Q: The target is the RNA-binding protein KhpA from Candidatus Levybacteria.

Target sequence: MKDKLVTLVKSIVEQEDKVEVEESSEGGVVNLTIKVDPEEIGKVIGKGGKVIKSLRNVMKIAAMKQNIKVFVNLAENPQ

Starting nanobody: QVQLVESGGGLVQPGRSLRLSCAASGYLFRYYGMAWYRQAPGKQRELVASIDFDGDTGYADSVKGRFTISRDNGKNTVYLQMNSLKPEDTAVYYCNVNFSEYWGQGTQVTVSS

Predicted starting complex, target first:
């Protein structure tokens, strides 16, 4: 799961070397947490959240094929 | 200055219901998941329920069918509806921005006859 999300996020940002995805499982959910250059968080969110919602929807479809539930998260750096 | 403030705890009899609220501020609430954890005396904190930024949910087996997590992005608030409460649900309940260092202060829930 995380390698797919890394590939997608790298296609969105310019600083590809700073893209990381952490994967953890808790409460029956696989959590994928995106880390990017802080200056590029806005690209990952997109206007009106459209980019992050698209990433979530693609990953949920991929997760259904494996019978897992997935959440797509941003690594929080509070502003 | 992420701030999370839980409320709605109290003392109730077994079989009753409570609704917990977690008011969030200081960050872009609508793009982050939230979770409820609980900790009983002498036990490790455990995940109770989680909700992603777009409203999909997950639950611990011990609460499935009895507890419902929800969110209101207009109020920056996450709720935990707790039905059919049991003495085993007695704990301090904490909200958390999903998988972060940001926690609320907790609210005590006590289920006792």
């Amino acid at each position: 799961m995380k390698d797919k999300l890394v590939t997608l996020v790298k296609s969105i940002v310019e600083q590809e070397d700073k893209v990381e995805v952490e994967e953890s499982s808790e409460g029956g959910v696989v959590n994928l947490t995106i880390k990017v250059d802080p200056e590029e968080i806005g690209k990952v969110i997109g206007k009106g959240g459209k980019v992050i919602k698209s990433l979530r929807n693609v990953m949920k479809i991929a997760a259904m094929k494996q019978n897992i539930k997935v959440f797509v998260n941003l690594a929080e750096n509070p502003q | 200055q992420v701030q999370l403030v839980e409320s709605g705890g109290g003392l109730v009899q077994p079989g009753r219901s409570l609704r917990l609220s977690c008011a969030a501020s200081g960050y872009l609430f609508r793009y982050y998941g939230m979770a409820w954890y609980r900790q009983a005396p002498g036990k490790q904190r455990e995940l109770v329920a989680s909700i992603d930024f777009d409203g999909d949910t997950g639950y611990a087996d011990s609460v499935k069918g009895r507890f419902t997590i929800s969110r209101d992005n207009g109020k920056n608030t996450v709720y935990l509806q707790m039905n059919s409460l049991k003495p085993e649900d007695t704990a301090v309940y904490y909200c958390n921005v999903n998988f972060s260092e940001y926690w609320g202060q907790g609210t005590q829930v006590t289920v006792s006859s």

A: The structures and outcomes here are all computed, so experiments could tell a different story.

Q: Numbering each chain sequentially, what do Tyr31→Asn in the nanobody's CDR1 and Asp54→Asn in CDR2 do?

A: They give a large predicted loss, with no reliable binding pose. In the starting design, Tyr31 rests against the target's Ile45 and Gly49, and Asp54 forms a salt bridge with its Arg56. The mutant gives up both a ring and a charge, and either could matter.

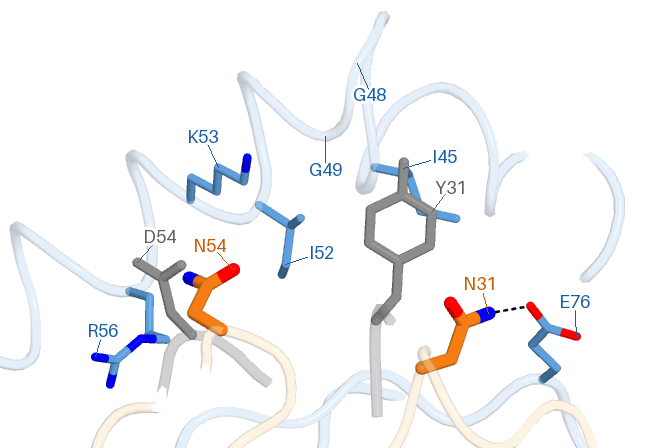
Tyr31→Asn and Asp54→Asn near the target's Ile45, Gly49 and Arg56, with old side chains gray, new ones orange and target residues blue. These views use one predicted model apiece and draw its polar contacts as dashes; some don't hold up in repeat predictions, and the text doesn't count them.

Q: And Tyr31→Thr alone?

A: It is strongly disfavored by the calculation, and the pose is again uncertain. Threonine is probably too short to cover the target's Ile45 and Gly49 as the ring does.

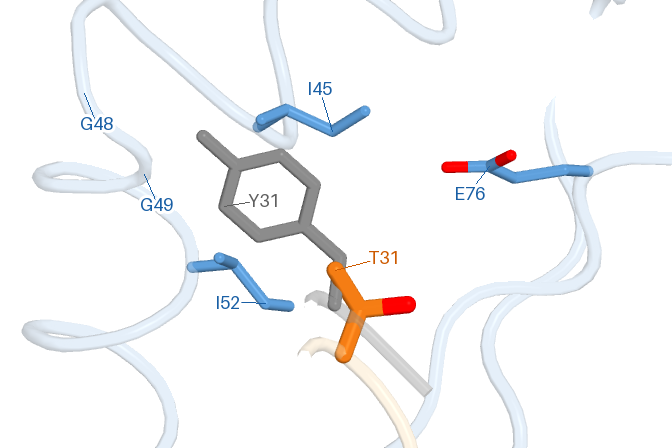
Tyr31→Thr beside the target's Ile45 and Gly49.

Q: What about Tyr31→Gly with Thr57→Tyr in CDR2?

A: The modelled interface deteriorates sharply, leaving no dependable pose. Glycine removes the side chain at 31 altogether, which may be explanation enough. Thr57 hydrogen-bonds to the target's Lys69 through its backbone, so the effect of a ring there is unclear.

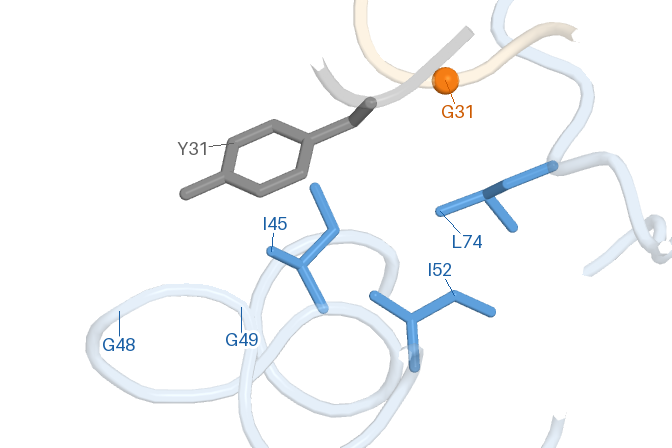
Tyr31→Gly near the target's Ile45, Gly49 and Ile52.

Q: How does Gly58→Pro in CDR2 fare?

A: It is predicted to be very damaging, and the nanobody cannot be placed with confidence. Gly58 only grazes the target's Val29 and Phe71. Proline restricts the backbone and lacks an amide hydrogen, so it may distort this stretch.

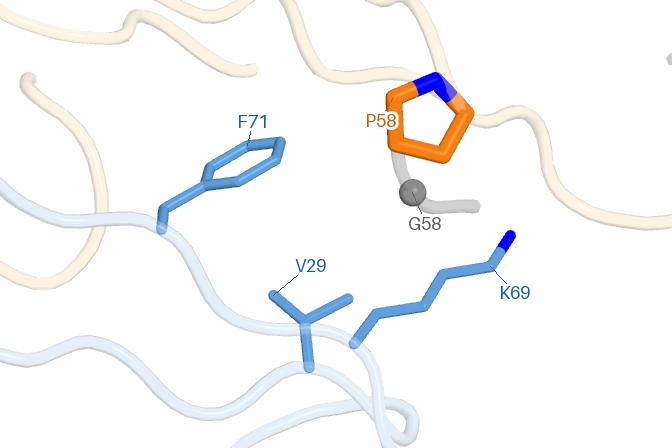
Gly58→Pro near the target's Val29 and Phe71.

Q: What comes of Tyr31→Pro with Asn98→Arg in CDR3?

A: A large predicted loss, without a settled pose. The ring against the target's Ile45 is gone again. Asn98 lightly touches the target's Asn31, Phe71 and Asn73, where arginine could be crowded, but its share is unknown.

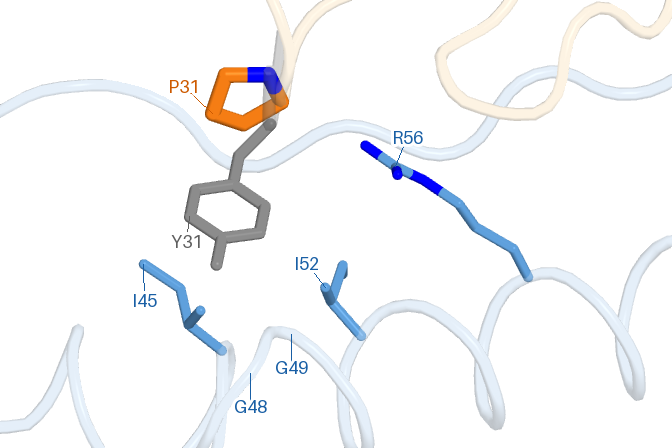
Tyr31→Pro near the target's Ile45 and Gly49.

Q: And Ser50→Pro with Asp52→Glu, both in CDR2?

A: The pair is predicted to be tolerated, with no real change, so the starting design remains the current lead. Pro50 packs against the target's Phe71, which serine only brushes. Glu52 keeps aspartate's salt bridges to the target's Arg56 and Lys60 and adds a hydrogen bond to its Val72 backbone. The nanobody's Gly33 and Phe53 also gain backbone hydrogen bonds to the target's Asn73, yet these additions bring no net benefit.

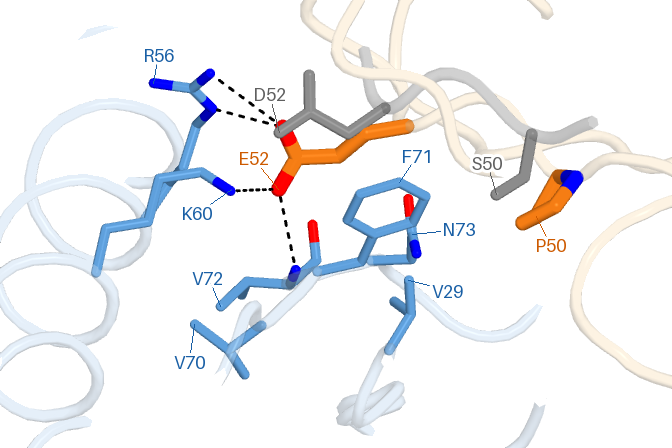
Ser50→Pro and Asp52→Glu near the target's Arg56, Lys60, Phe71 and Val72.

Q: What happens with Tyr27→Phe in CDR1 and Asp56→Ser in CDR2?

A: This mutant is computed to be highly unfavorable, and its pose is unresolved. Tyr27 scarcely reaches the target's Glu76, whereas Asp56 pairs with its Lys60 and Lys69 and lies against Phe71. The missing charge is the likelier cause.

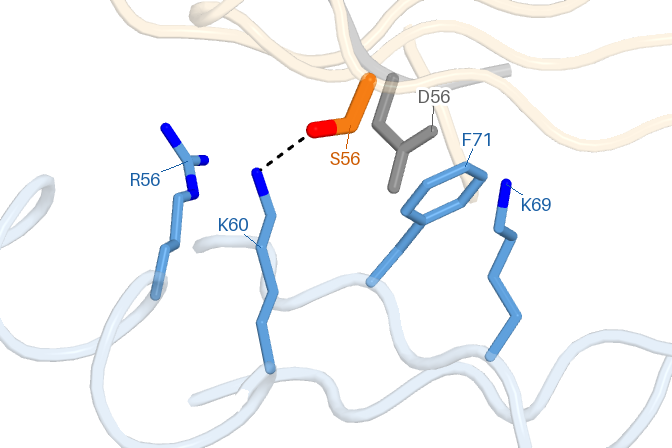
Asp56→Ser near the target's Lys60, Lys69 and Phe71.

Q: And Asp56→Glu with Asn98→Tyr?

A: The calculation strongly disfavors them and finds no trustworthy pose. Glutamate keeps the charge but may reach too far for the target's lysines, or tyrosine may crowd its strand residues. The two effects cannot be separated.

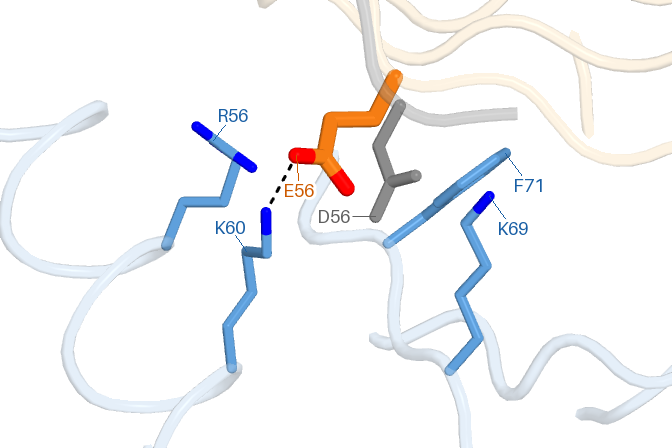
Asp56→Glu near the target's Lys60, Lys69 and Phe71.

Q: What about Phe53→Tyr in CDR2 with Phe99→Asn in CDR3?

A: The modelled interface deteriorates badly, with no clear placement. Phe53 lies along the target's helix at Ile52, Lys53 and Arg56, while Phe99 covers its strand residues Glu26 and Asn31. Both substitutions add polarity where nonpolar packing may be needed.

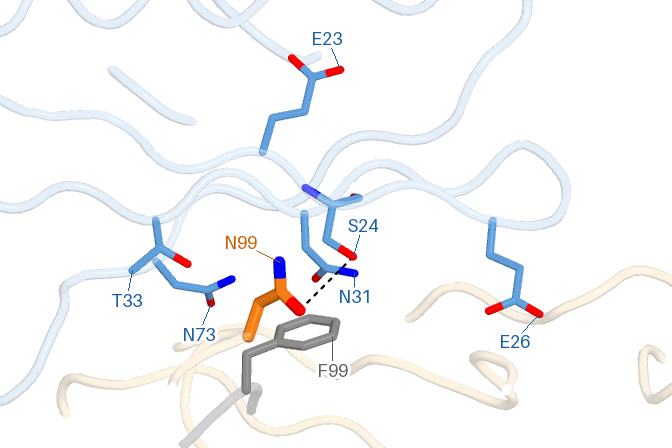
Phe99→Asn near the target's Glu26 and Asn31.

Q: How do Ile51→Trp and Thr57→Leu in CDR2 do?

A: They bring a large predicted loss and an unreliable pose. Ile51 hardly meets the target's Phe71, and Thr57 bonds to its Lys69 through the backbone, so these contacts explain little. Tryptophan may be too bulky for the nanobody's own fold.

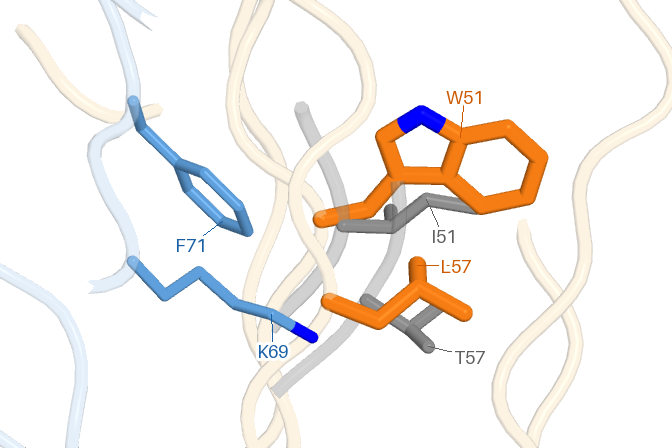
Ile51→Trp and Thr57→Leu laid onto the earlier design's pose, near the target's Lys69 and Phe71.

Q: And Tyr27→Gly with Phe99→Leu?

A: They are predicted to be severely damaging, and no convincing pose emerges. Tyr27 has little target contact to lose, but glycine could loosen CDR1. Branched leucine may also fit poorly where Phe99 meets the target's Glu26 and Asn31.

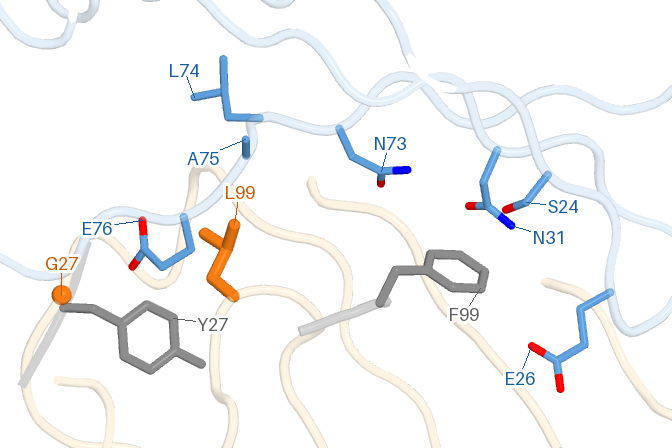
Tyr27→Gly and Phe99→Leu laid onto the earlier design's pose, near the target's Glu26, Asn31 and Glu76.

Q: What do Phe53→Arg and Phe99→Tyr give?

A: A steep predicted loss, with the pose in doubt. Arginine would put positive charge beside the target's Lys53 and Arg56, where phenylalanine packs. Repulsion is plausible, though the new hydroxyl at 99 could contribute.

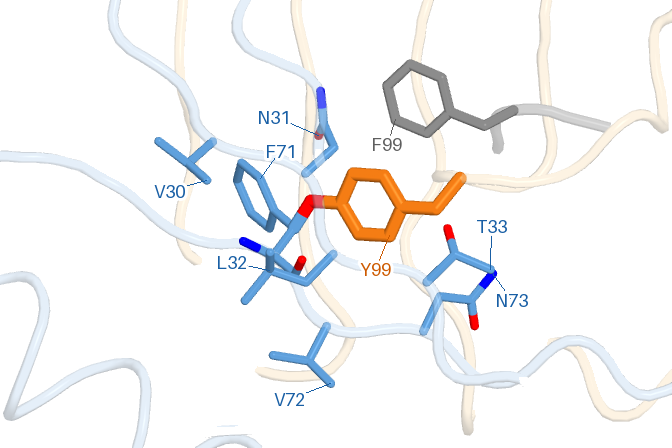
Phe99→Tyr near the target's Asn31, Thr33 and Asn73.

Q: What about Tyr27→Ser with Gly58→Ala?

A: The modelled interface improves, and this mutant becomes the current lead. Ser27 makes no lasting target contact, and Ala58 adds a light touch on the target's Lys69 to those on Val29 and Phe71. The nanobody's Tyr31 now also packs against the target's Ile52 and Leu74 and forms a backbone-to-backbone hydrogen bond with Leu74, while Tyr32 loses its Leu74 contact. CDR1 seems to settle differently, but neither substitution can be credited alone.

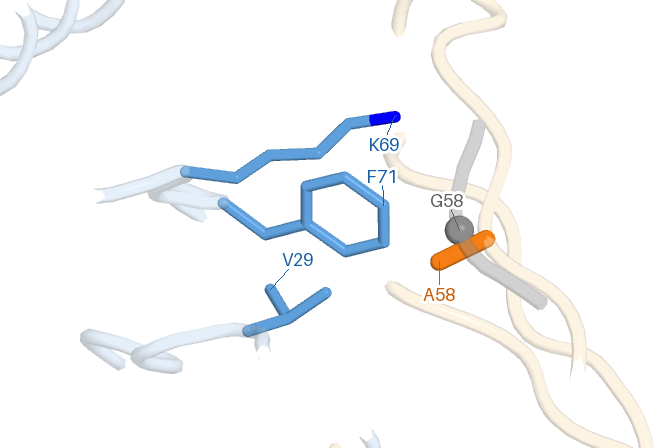
Gly58→Ala near the target's Val29, Lys69 and Phe71.

Q: On that lead, what do Gly33→Ala in CDR1 and Phe99→Val do?

A: They are computed to be very unfavorable, leaving no secure pose. Gly33's backbone hydrogen-bonds to the target's Asn73, a close approach that a methyl group might disturb. Valine may also be too short to replace Phe99 against the target's Asn31.

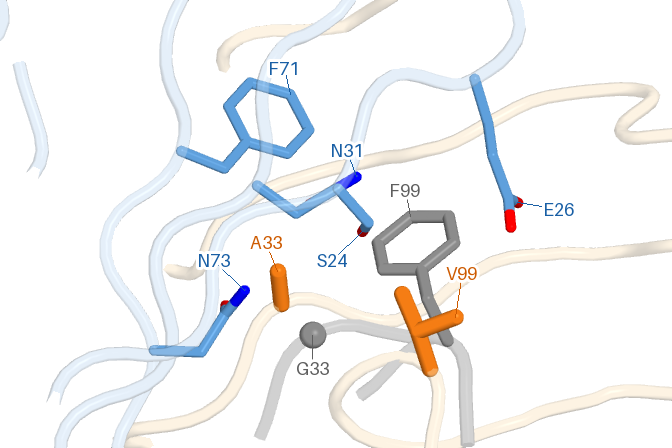
Gly33→Ala and Phe99→Val near the target's Asn31 and Asn73.

Q: And Phe99→Met alone?

A: This is a predicted gain, and it joins the current lead. Methionine packs against the target's Asn31 as phenylalanine does, and its flexible, unbranched chain may fit more easily. Elsewhere, the nanobody's Tyr32 gains contact with the target's Ala75, and Asp54 with its Lys53. The nanobody's Asp56 switches a salt bridge from the target's Arg56 to Lys69.

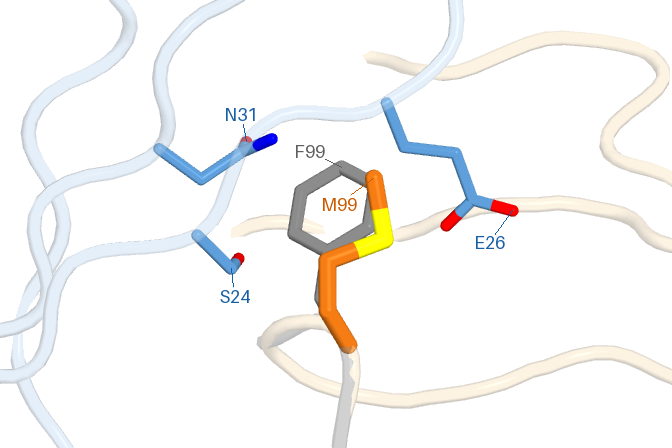
Phe99→Met near the target's Glu26 and Asn31.

Q: What does Gly33→Leu do?

A: It is disfavored by the calculation, so glycine stays. Leucine packs against the target's Asn31 and Phe71, but the backbone bond to Asn73 disappears. New hydrogen bonds form elsewhere, while the nanobody's Tyr31 and Tyr32 lose contact with the target's Gly49 and Ala75, and framework Tyr37 loses its hydrogen bond to Glu26. A side chain here probably shifts CDR1 out of place.

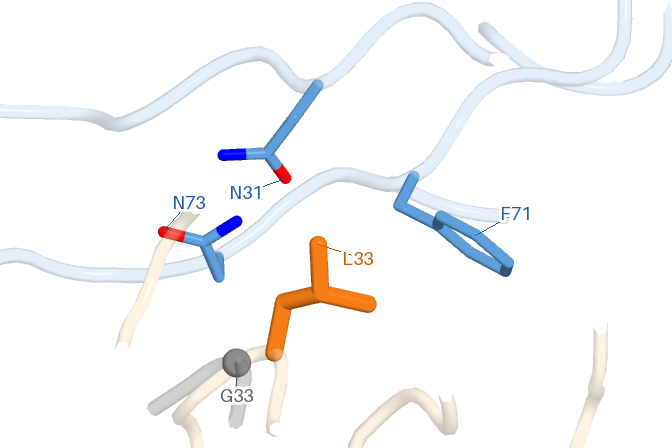
Gly33→Leu near the target's Asn31, Phe71 and Asn73.

Q: How about Tyr32→Leu in CDR1 with Ser100→Asn in CDR3?

A: The modelled interface deteriorates greatly. Tyr32 spans the target's Leu74, Ala75 and Glu76, but leucine reaches only Leu74, and Asn100 loses serine's faint contact with Glu76. The nanobody's Leu28 and Asn98 also come away from the target's Ile41 and Thr33, respectively. Losing the broad ring is a plausible cause, though not an isolated one.

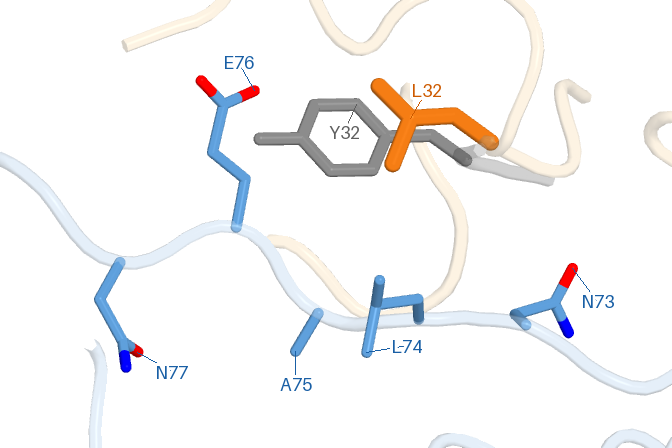
Tyr32→Leu near the target's Leu74, Ala75 and Glu76.

Q: And Tyr32→Phe with Asp54→Glu?

A: The pair is predicted to be advantageous and enters the current lead. Phe32 keeps the packing on the target's Leu74, Ala75 and Glu76, suggesting that the hydroxyl is dispensable. Glu54 still lies against the target's Lys53 and Arg56 but loses aspartate's salt bridges to them. The nanobody's Phe53 gains packing on the target's Asn73, while its Arg30 comes near the like-charged Lys53. These mixed changes do not clearly explain the gain.

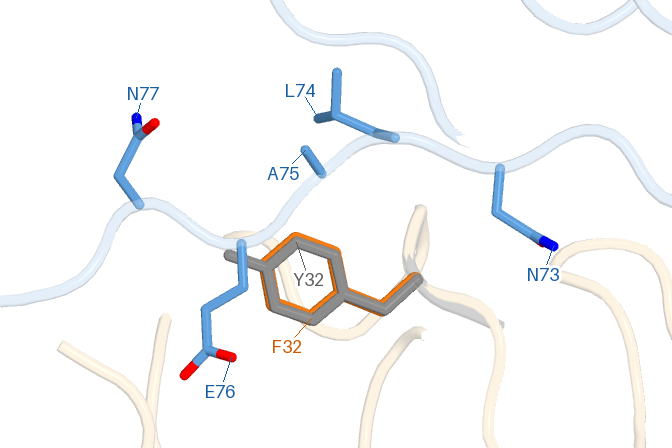
Tyr32→Phe near the target's Leu74, Ala75 and Glu76.

Q: Which design is best overall?

A: The one carrying Tyr27→Ser, Tyr32→Phe, Asp54→Glu, Gly58→Ala and Phe99→Met. It shows a large predicted gain over the start, with a confidently modelled interface.

Final nanobody: QVQLVESGGGLVQPGRSLRLSCAASGSLFRYFGMAWYRQAPGKQRELVASIDFEGDTAYADSVKGRFTISRDNGKNTVYLQMNSLKPEDTAVYYCNVNMSEYWGQGTQVTVSS

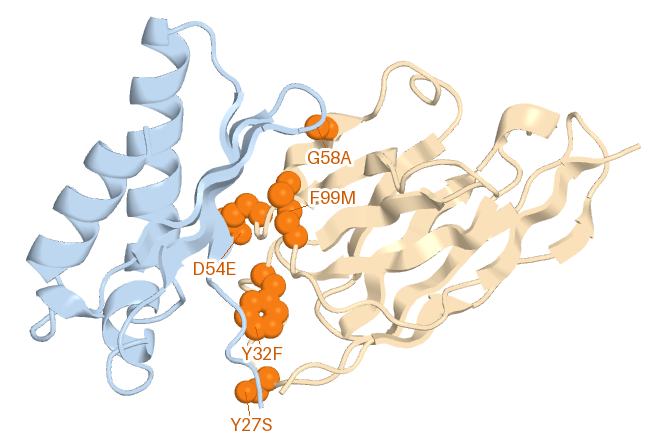
The final complex, with the target pale blue, the nanobody pale orange and side chains that differ from the start as orange spheres.

Q: What does this target want from a binder?

A: The predictions favor aromatic rings at three nanobody positions: Tyr31 against the target's Ile45, Gly49, Ile52 and Leu74, Phe32 across its Leu74 to Glu76, and Phe53 along its helix at Ile52, Lys53 and Arg56. They also favor acidic residues at 52, 54 and 56, facing the target's Lys53, Arg56 and Lys60. Glycine at 33 allows a backbone bond to the target's Asn73, methionine at 99 suits its Asn31, and small Ala58 fits against its Phe71. Framework Tyr37 and Leu47 meet its Glu26.

The clearest things to avoid, by these predictions, are a small residue in place of Tyr31, bulk at 33 and proline at 58. Removing the charge at 54 or 56, adding polarity at 53, and placing large residues at 51, 57 or 98 also look unfavorable, though that evidence comes only from paired substitutions.